The odd one out at this site is a cysteine: the target's only one here, at the start of a helix and surrounded by small alanines. The target is an AAA family ATPase from Micrococcales, and the chain shown may be just one of its domains.

Target sequence: MRIVVSGTHASGKSTLVSDLVMTLPGYASLGDPFDLVDVDDPACAASFLAQFEVSVERLAELPRGACTVLERGPLDFLAYLEALGALGRSTVAPAALDRLRATAAQALEGVDVLVVLALDEGHGIWVPEHEDPELREAMDRHLLDLCADDDLVAGVGQVIEVAGSPQDRAQVVLTAMGSTAR

That cysteine is Cys44. Its helix continues through Leu49 and Ala50 to the acidic Glu53, Glu57 and Glu61. A loop carrying Asp38 and Asp41 lies on one side, and a second helix with Ala96, Arg99 and Leu100 also lines the site.

The binder is a 68-residue minibinder, and this is the first reference:

Starting binder: RRDDAVKELIRLIEKAANDKDNEDAAEALFRIKEKRKGSSDESSKSFDFIIDILLEMLEENARRRRRR

Modelled complex:
């Protein structure tokens, strides 16, 4: 199955991806595209556009029946781009964002499970100023809206939102997969 | 290889942050786009579109800079 784990920065994505791969025999992971980009300012529109393209290419290149967990997908970077626009930190035109939406919807066709790690209000996490808490929160809001848009996720088998302990989140994903960890 | 092309796009944008480098960055992006025109690969459409967005951002940034 193709599983995409989406979430804003500092939301626990890497822990969930690691726990899933350790539990699922024959599964591999593709790590956060941020790790492939060697730039001084990774939180700029050009960086997120580059990472959007990486995420689209990864999904397009996966073989049929691939057993893969992807840390982030194209909606993650679209959410960052929308968040930058809302914060007045981007010059990407709205019409370009609309076309990126169409590209993301097409790239998500055949994703079996889209896992969304929303920020958990009940477990308030203080984020240091250098972690860009304003962008973190804005991205989370935009990501939730994108993942709830039926037109964007029409080709996705299941869209699930997970919360709670690392163990709770992993168990929810395994249950959604139909207990492929038998 | 595609990750290398993405890194080159980011490098060109950083270089173009200075007014003197906008034209060089735009020319390099345009040349990358021209080399890809013969491709029938469906995945190349998103890359070419992203190049177009970057070119538009360079133009908009130049317009927002002071004009006297």
């Amino acid at each position: 199955m193709r599983i995409v784990v989406s979430g804003t920065h500092a939301s626990g994505k890497s822990t969930l991806v690691s726990d899933l791969v350790m539990t699922l025999p024959g599964y591999a992971s593709l790590g956060d595209p941020f790790d492939l980009v060697d730039v001084d300012d990774p939180a700029c529109a050009a960086s997120f556009l580059a990472q959007f393209e990486v995420s689209v290419e990864r999904l397009a290149e996966l073989p049929r029946g691939a057993c893969t967990v992807l840390e982030r997908g194209p909606l993650d970077f679209l959410a960052y781009l929308e968040a930058l626009g809302a914060l007045g930190r981007s010059t990407v035109a709205p019409a370009a964002l609309d076309r990126l939406r169409a590209t993301a919807a097409q790239a998500l066709e055949g994703v079996d499970v889209l896992v969304v790690l929303a920020l958990d209000e009940g477990h308030g996490i203080w984020v240091p100023e250098h972690e860009d808490p304003e962008l973190r929160e804005a991205m989370d809001r935009h990501l939730l809206d994108l993942c709830a848009d039926d037109d964007l996720v029409a080709g996705v088998g299941q869209v699930i939102e997970v919360a709670g302990s690392p163990q709770d989140r992993a168990q929810v994903v395994l249950t959604a997969m139909g207990s492929t960890a038998r | 290889r595609r990750d290398d092309a993405v890194k080159e796009l980011i490098r060109l944008i950083e270089k173009a942050a200075n007014d003197k480098d906008n034209e060089d960055a735009a020319e390099a992006l345009f040349r990358i786009k021209e080399k890809r025109k013969g491709s029938s690969d469906e995945s190349s459409k998103s890359f070419d579109f992203i190049i177009d967005i970057l070119l538009e951002m360079l133009e908009e940034n130049a317009r927002r800079r002071r004009r006297r």

Everything below, poses and effects alike, comes from a structure prediction model, not from measurement, and real binding may differ. The starting binder has no confidently predicted pose, so its residues can't be assigned contacts. Each mutant is compared with the reference of the moment.

### Mutant 1: positions 6, 53 and 56

The replacements are lysine in place of Val6 in helix 1, and leucine in place of Ile53 and tyrosine in place of Glu56, both in helix 3. What the old residues touch is unknown. Provided these three are present, the binder's hold on the target is predicted to loosen, so the reference stays. The new side chains can't be placed reliably either. One possible factor is the lysine, which puts a charge where there was a greasy side chain.

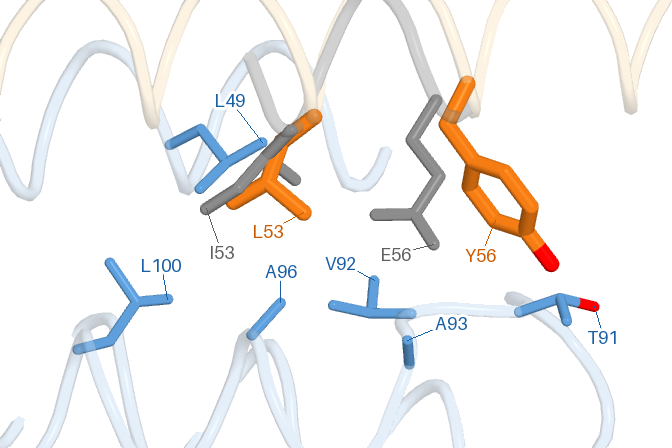
Ile53 to leucine and Glu56 to tyrosine, with the old side chains gray, the new ones orange and target residues including Leu49, Val92 and Ala96 blue. Only one of the repeated predictions is pictured each time, with dashes for its possible hydrogen bonds; the text follows the consensus of the predictions, so the two can differ.

### Mutant 2: positions 42, 56 and 57

All three changes are in helix 3: methionine in place of Glu42, lysine in place of Glu56 and phenylalanine in place of Met57. The old contacts are again undefined. Our model estimates that this set diminishes binding, and the reference is kept. No trustworthy contacts appear afterwards, so the cause stays open. The set removes two negative charges, adds a positive one and introduces a bulky ring, all at once.

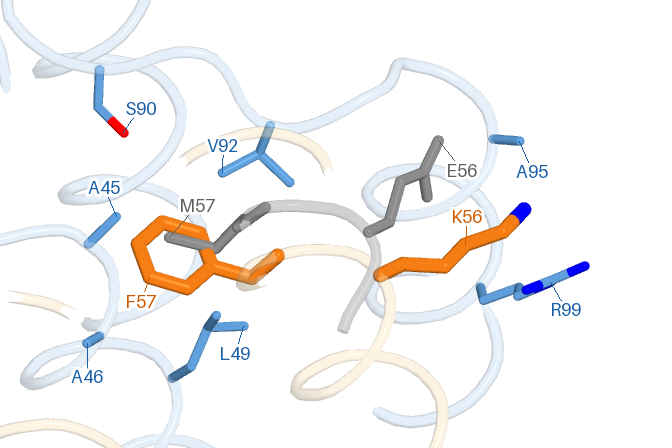
Met57 to phenylalanine and Glu56 to lysine, near target residues Ala45, Ala46, Leu49 and Arg99.

### Mutant 3: positions 10, 14 and 47

Helix 1 takes tyrosine in place of Ile10 and leucine in place of Glu14, while helix 3 takes asparagine in place of Phe47. None of the old residues has a known partner. In silico, the trio should lower affinity for the target, and the reference doesn't change. The new residues have no dependable contacts. Swapping an aromatic ring for a small polar group at position 47 may be part of the cost.

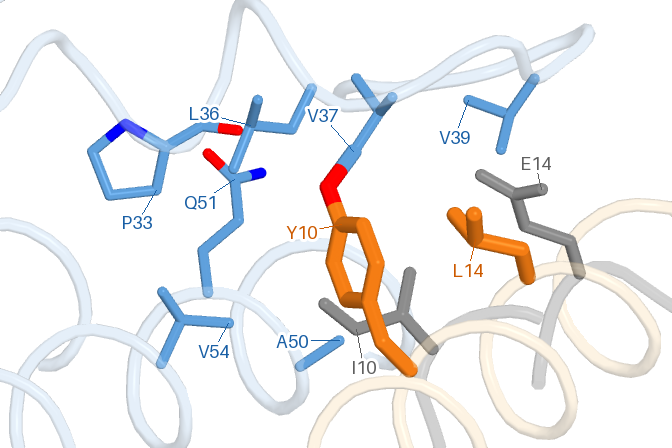
Ile10 to tyrosine and Glu14 to leucine, with the old binder laid onto the new pose, near target residues Leu36, Val37 and Val54.

### Mutant 4: positions 13, 43 and 46

Here leucine comes in place of Ile13 in helix 1, with threonine in place of Ser43 and arginine in place of Ser46 in helix 3. The old contacts can't be read. Predicted binding verdict with these replacements in the binder: worsened. The reference stands. With no reliable pose on either side, the contacts don't say which replacement matters.

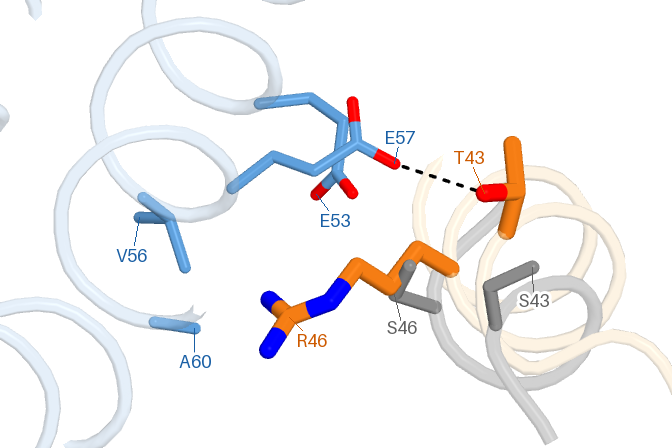
Ser46 to arginine and Ser43 to threonine, with the old binder laid onto the new pose, near target residues Glu53, Val56 and Glu57.

### Mutant 5: positions 10, 39 and 57

This one has valine in place of Ile10 in helix 1, isoleucine in place of Ser39 in a loop, and valine in place of Met57 in helix 3. What the originals touch is unresolved. The combination is likely, relative to the reference, detrimental to binding the target, so it isn't carried forward. The new contacts are just as unclear, and nothing here separates the three effects.

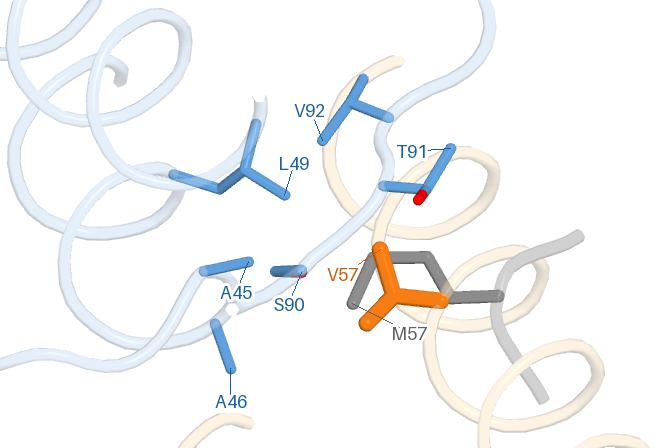
Met57 to valine, near target residues Ala45, Ala46, Leu49 and Val92.

### Mutant 6: positions 46, 56 and 57

Helix 3 receives threonine in place of Ser46, alanine in place of Glu56 and alanine in place of Met57. The old side chains have no assigned partners. Provided the three replacements are present, the binder's grip is expected to loosen, and the reference remains. The new residues can't be placed with confidence. Cutting Met57 back to alanine removes greasy bulk, which may contribute.

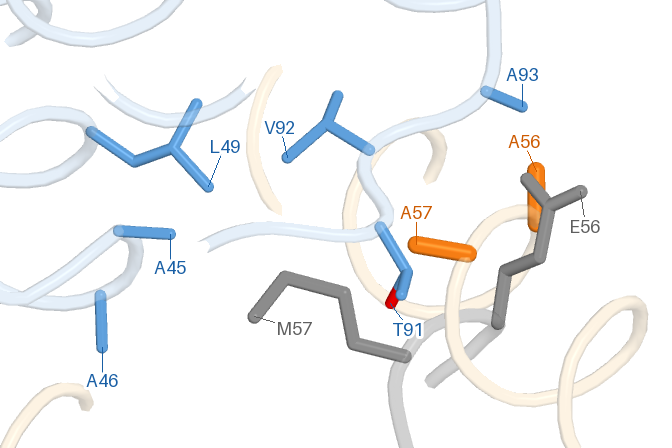
Met57 to alanine and Glu56 to alanine, near target residues Ala45, Ala46, Leu49 and Val92.

### Mutant 7: positions 2, 54 and 60

The replacements are valine in place of Arg2 in the N-terminal loop, alanine in place of Leu54 and isoleucine in place of Glu60, the last two in helix 3. Earlier contacts are unknown. Our model estimates that together they diminish binding, so the reference holds its place. No firm contacts emerge. The smaller side chain at position 54 is a plausible, unproven contributor.

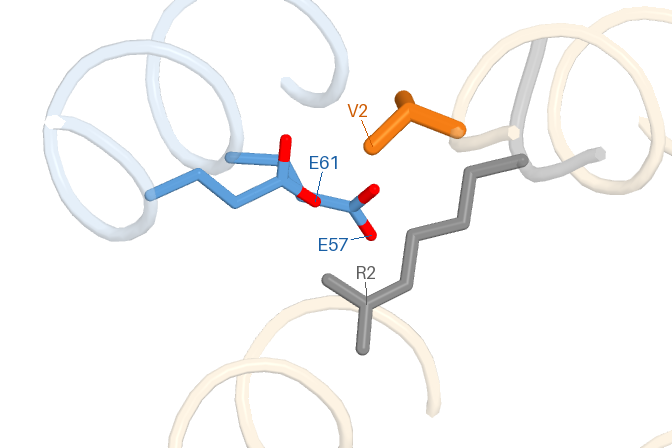
Arg2 to valine, near target residues Glu57 and Glu61.

### Mutant 8: positions 10, 11 and 43

Helix 1 gets valine in place of Ile10 and glutamate in place of Arg11; helix 3 gets threonine in place of Ser43. The original contacts are undefined. In silico, this set should not noticeably alter affinity for the target, and the reference is retained. The pose is still uncertain, so small effects and effects that cancel look the same from here, even with a charge reversed at position 11.

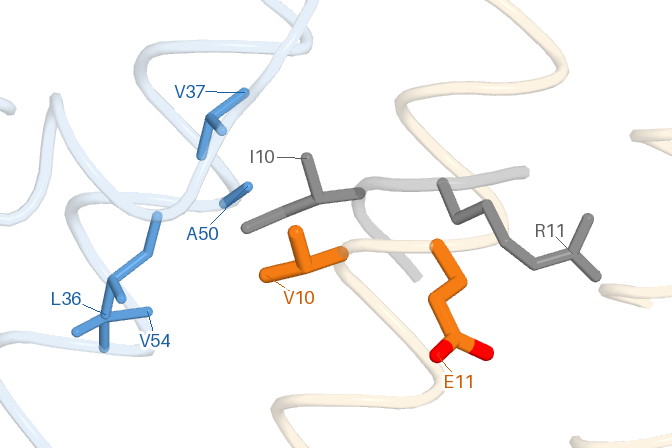
Ile10 to valine and Arg11 to glutamate, with the old binder laid onto the new pose, near target residues Leu36, Val37 and Val54.

### Mutant 9: positions 10 and 14

Both changes are in helix 1: valine in place of Ile10 and lysine in place of Glu14. There is still no view of what the old pair touches. Predicted binding verdict with both in the binder: steady, about level with the reference, which stays. This time contacts do appear: Val10 lies against the target's Leu36 and Val37, and Lys14 against its Asp38. Lysine's charge is opposite to that of the aspartate, but any benefit isn't visible in the result.

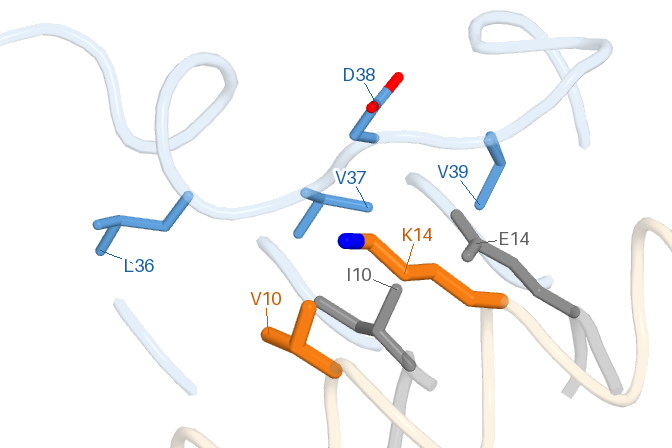
Ile10 to valine and Glu14 to lysine, with the old binder laid onto the new pose, near target residues Leu36, Val37 and Asp38.

### Mutant 10: positions 13, 43 and 54

Leucine comes in place of Ile13 in helix 1, with aspartate in place of Ser43 and valine in place of Leu54 in helix 3. The old contacts are unknown. The trio is likely, relative to the reference, detrimental to binding the target, so it is dropped. No reliable contacts follow. Valine is smaller than leucine, and lost bulk at position 54 may play a part.

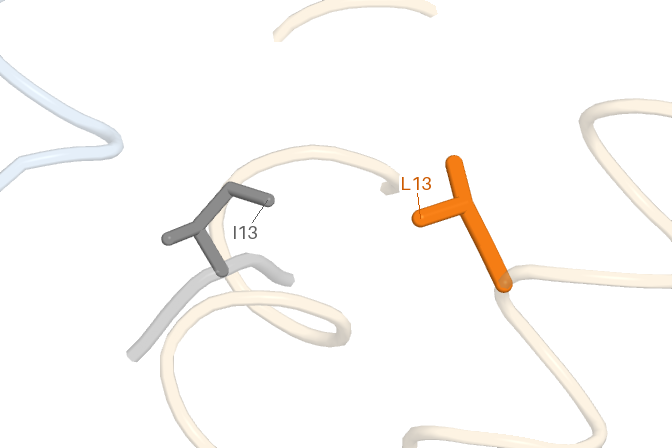
Ile13 to leucine, with the old binder laid onto the new pose and no target residue close enough to be drawn.

### Mutant 11: positions 14, 22 and 54

This mutant has lysine in place of Glu14 in helix 1, tyrosine in place of Asn22 in helix 2 and isoleucine in place of Leu54 in helix 3. None of the old residues has a readable contact. Provided all three are present, the binder's hold on the target is predicted to tighten, and this mutant becomes the reference. Tyr22 now rests on the target's Ala43, and Ile54 on its Ala46 and Leu49, while Lys14 finds no lasting partner. Greasy and aromatic surface against small, greasy target residues probably helps, though the three effects aren't separated.

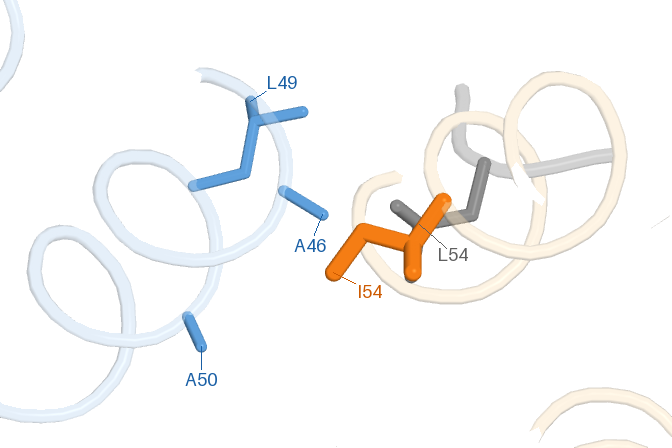
Leu54 to isoleucine, near target residues Ala46, Leu49 and Ala50.

### Mutant 12: positions 17 and 57

Methionine comes in place of Ala17 in helix 1, and isoleucine in place of Met57 in helix 3. In the reference, Ala17 touches the target's Val39, and Met57 touches Pro42 and Ala45. Our model estimates that the pair boosts binding, so it is carried forward. Met17 keeps Val39 and adds Cys44 and Ala46; Ile57 sits on Ala45 and Ala46. Elsewhere, Ile10 gains Leu36 and Val37, while Ser46 loses a hydrogen bond to Glu53. The longer, greasy side chain at position 17 likely covers more of the target than alanine can.

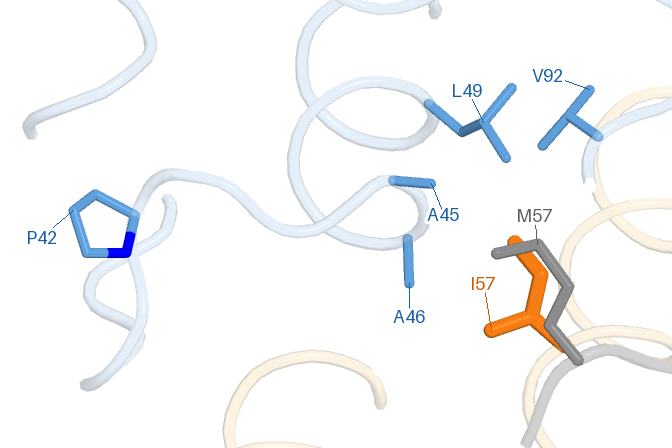
Met57 to isoleucine, near target residues Pro42, Ala45, Ala46 and Leu49.

### Mutant 13: positions 3, 47 and 49

The replacements are glutamate in place of Asp3 in the N-terminal loop, and methionine in place of Phe47 and arginine in place of Phe49 in helix 3. Asp3 makes a hydrogen bond through its backbone to the target's Glu57, despite the like charges nearby. Phe47 lies on Glu53, and Phe49 on Ala96, Arg99 and Leu100. In silico, this set should lower affinity for the target by a large margin, and the reference stays. The confident pose disappears, and these contacts with it. A likely factor is Arg49, which would bring positive charge towards the target's own Arg99.

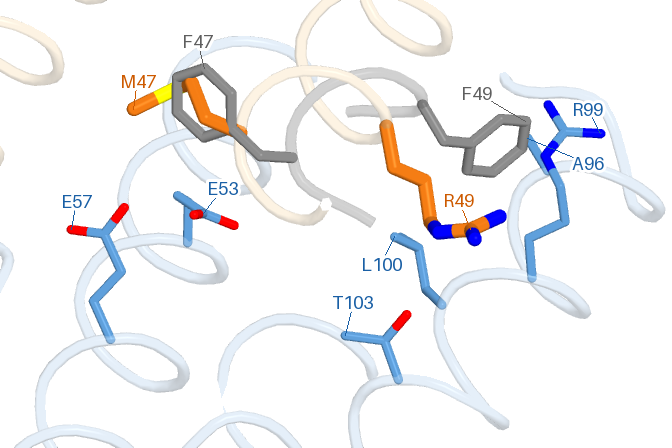
Phe49 to arginine and Phe47 to methionine, near target residues Glu53, Ala96, Arg99 and Leu100.

### Mutant 14: positions 2 and 53

Leucine replaces both Arg2 in the N-terminal loop and Ile53 in helix 3. Arg2 makes only slight contact with the target's Glu57, Ala60 and Glu61, whereas Ile53 packs against Leu49, Val92, Ala96 and Leu100. Predicted binding verdict with both leucines in the binder: improved. This is the new reference. Leu2 now packs on Val54 and Glu57, while Leu53 keeps only Leu49 and Ala96. The fuller contact at position 2, including greasy Val54, is the likelier source of the gain.

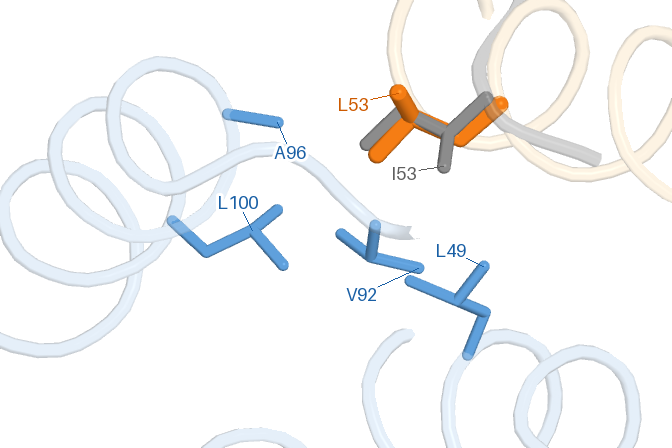
Ile53 to leucine, near target residues Leu49, Val92, Ala96 and Leu100.

### Mutant 15: positions 1, 42 and 49

Glutamate comes in place of Arg1 in the N-terminal loop, with methionine in place of Glu42 and valine in place of Phe49 in helix 3. Arg1 grazes the target's Glu61 and Pro63, Glu42 grazes Gln106, and Phe49 covers Ala96, Arg99 and Leu100. The set is likely, relative to the reference, neutral for binding the target, and isn't carried forward. Glu1 makes slight contact with Glu57 and Glu61, Met42 packs more fully on Gln106, and Val49 keeps Arg99 and Leu100 but loses Ala96. Gains and losses seem to offset each other.

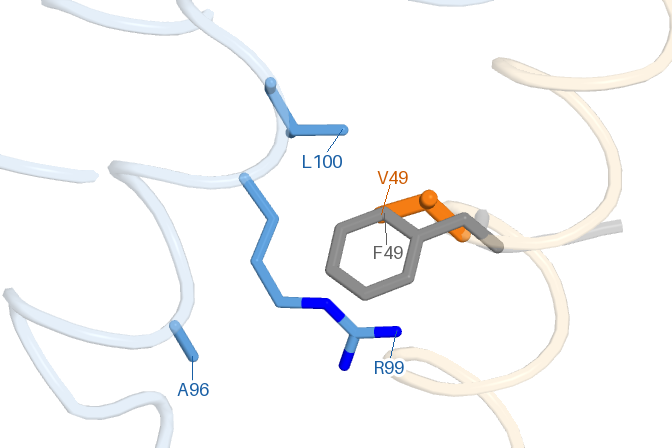
Phe49 to valine, near target residues Ala96, Arg99 and Leu100.

### Mutant 16: positions 10, 30 and 46

Valine comes in place of Ile10 in helix 1, lysine in place of Phe30 in helix 2 and arginine in place of Ser46 in helix 3. Ile10 packs on the target's Leu36, Val37 and Val54, Phe30 has no stable partner, and Ser46 only skims Glu53 and Thr103. Provided these three are present, the binder's hold on the target is predicted to tighten, and the mutant becomes the reference. Arg46 forms salt bridges with Glu53 and Glu57 and packs on Val56 and Thr103. Val10 keeps only a slight touch on Val54, and Lys30 has no steady contact. Opposite charges at position 46 are the likeliest help, although arginine there also appears in mutant 4, which fares worse in a different, poseless background.

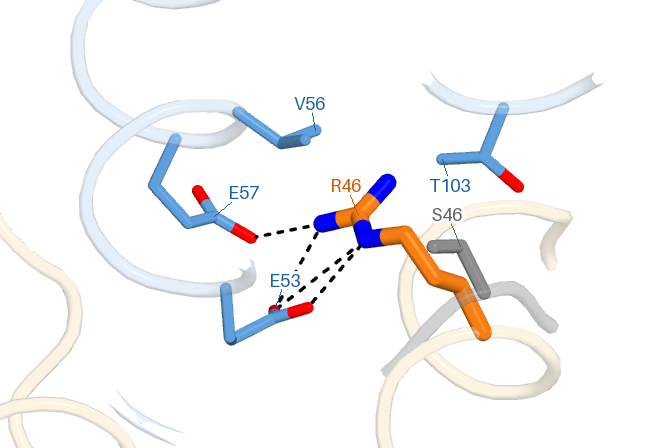
Ser46 to arginine, near target residues Glu53, Val56, Glu57 and Thr103.

### The best design

Mutant 16 is the best of the series, predicted to bind far better than the starting binder and with a confident interface.

Final binder: RLDDAVKELVRLIKKAMNDKDYEDAAEALKRIKEKRKGSSDESSKRFDFIIDLILEILEENARRRRRR

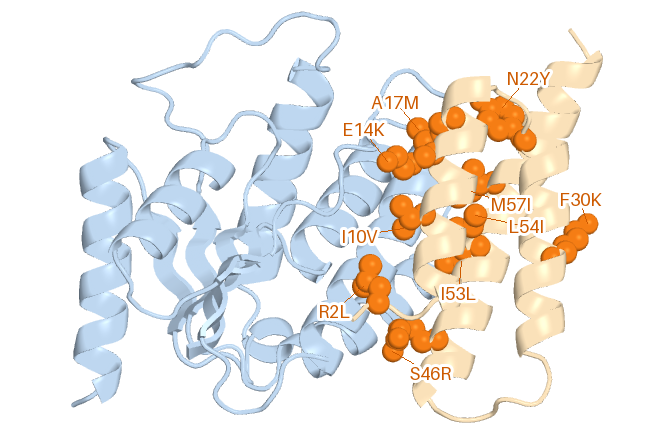
The whole final complex, target pale blue and binder pale orange, with the side chains that differ from the start as orange spheres.

### What this target wants from a binder

The predictions favor a greasy helix 3 over the target's small-residue patch. Ile50, Leu53, Ile54 and Ile57 of the binder cover Ala45, Ala46, Leu49, Ala50 and Ala96 between them. At position 54, isoleucine appears in a better mutant, while alanine and valine appear only in worse ones, always with other changes. Position 57 follows a similar pattern: isoleucine is in a better set, and phenylalanine, valine and alanine are in worse ones.

Position 49 needs a side chain that can lie on Ala96, Arg99 and Leu100. Phenylalanine does this, valine is tolerated within a neutral set, and arginine is best avoided. Phe47 is also worth keeping, since both sets that replace it do worse.

Near the target's acids, positive charge looks useful. Arg46 pairs with Glu53 and Glu57, and Lys20, never varied here, pairs with Asp38 and Asp41. Tyr22 adds a hydrogen bond to Asp41 and packing on Ala43. In helix 1 and the loop before it, greasy Leu2, Val6 and Met17 suit the site, and lysine at position 6 appears only in a worse set. Because nearly every change came with others, these are leanings to test one at a time, not settled rules.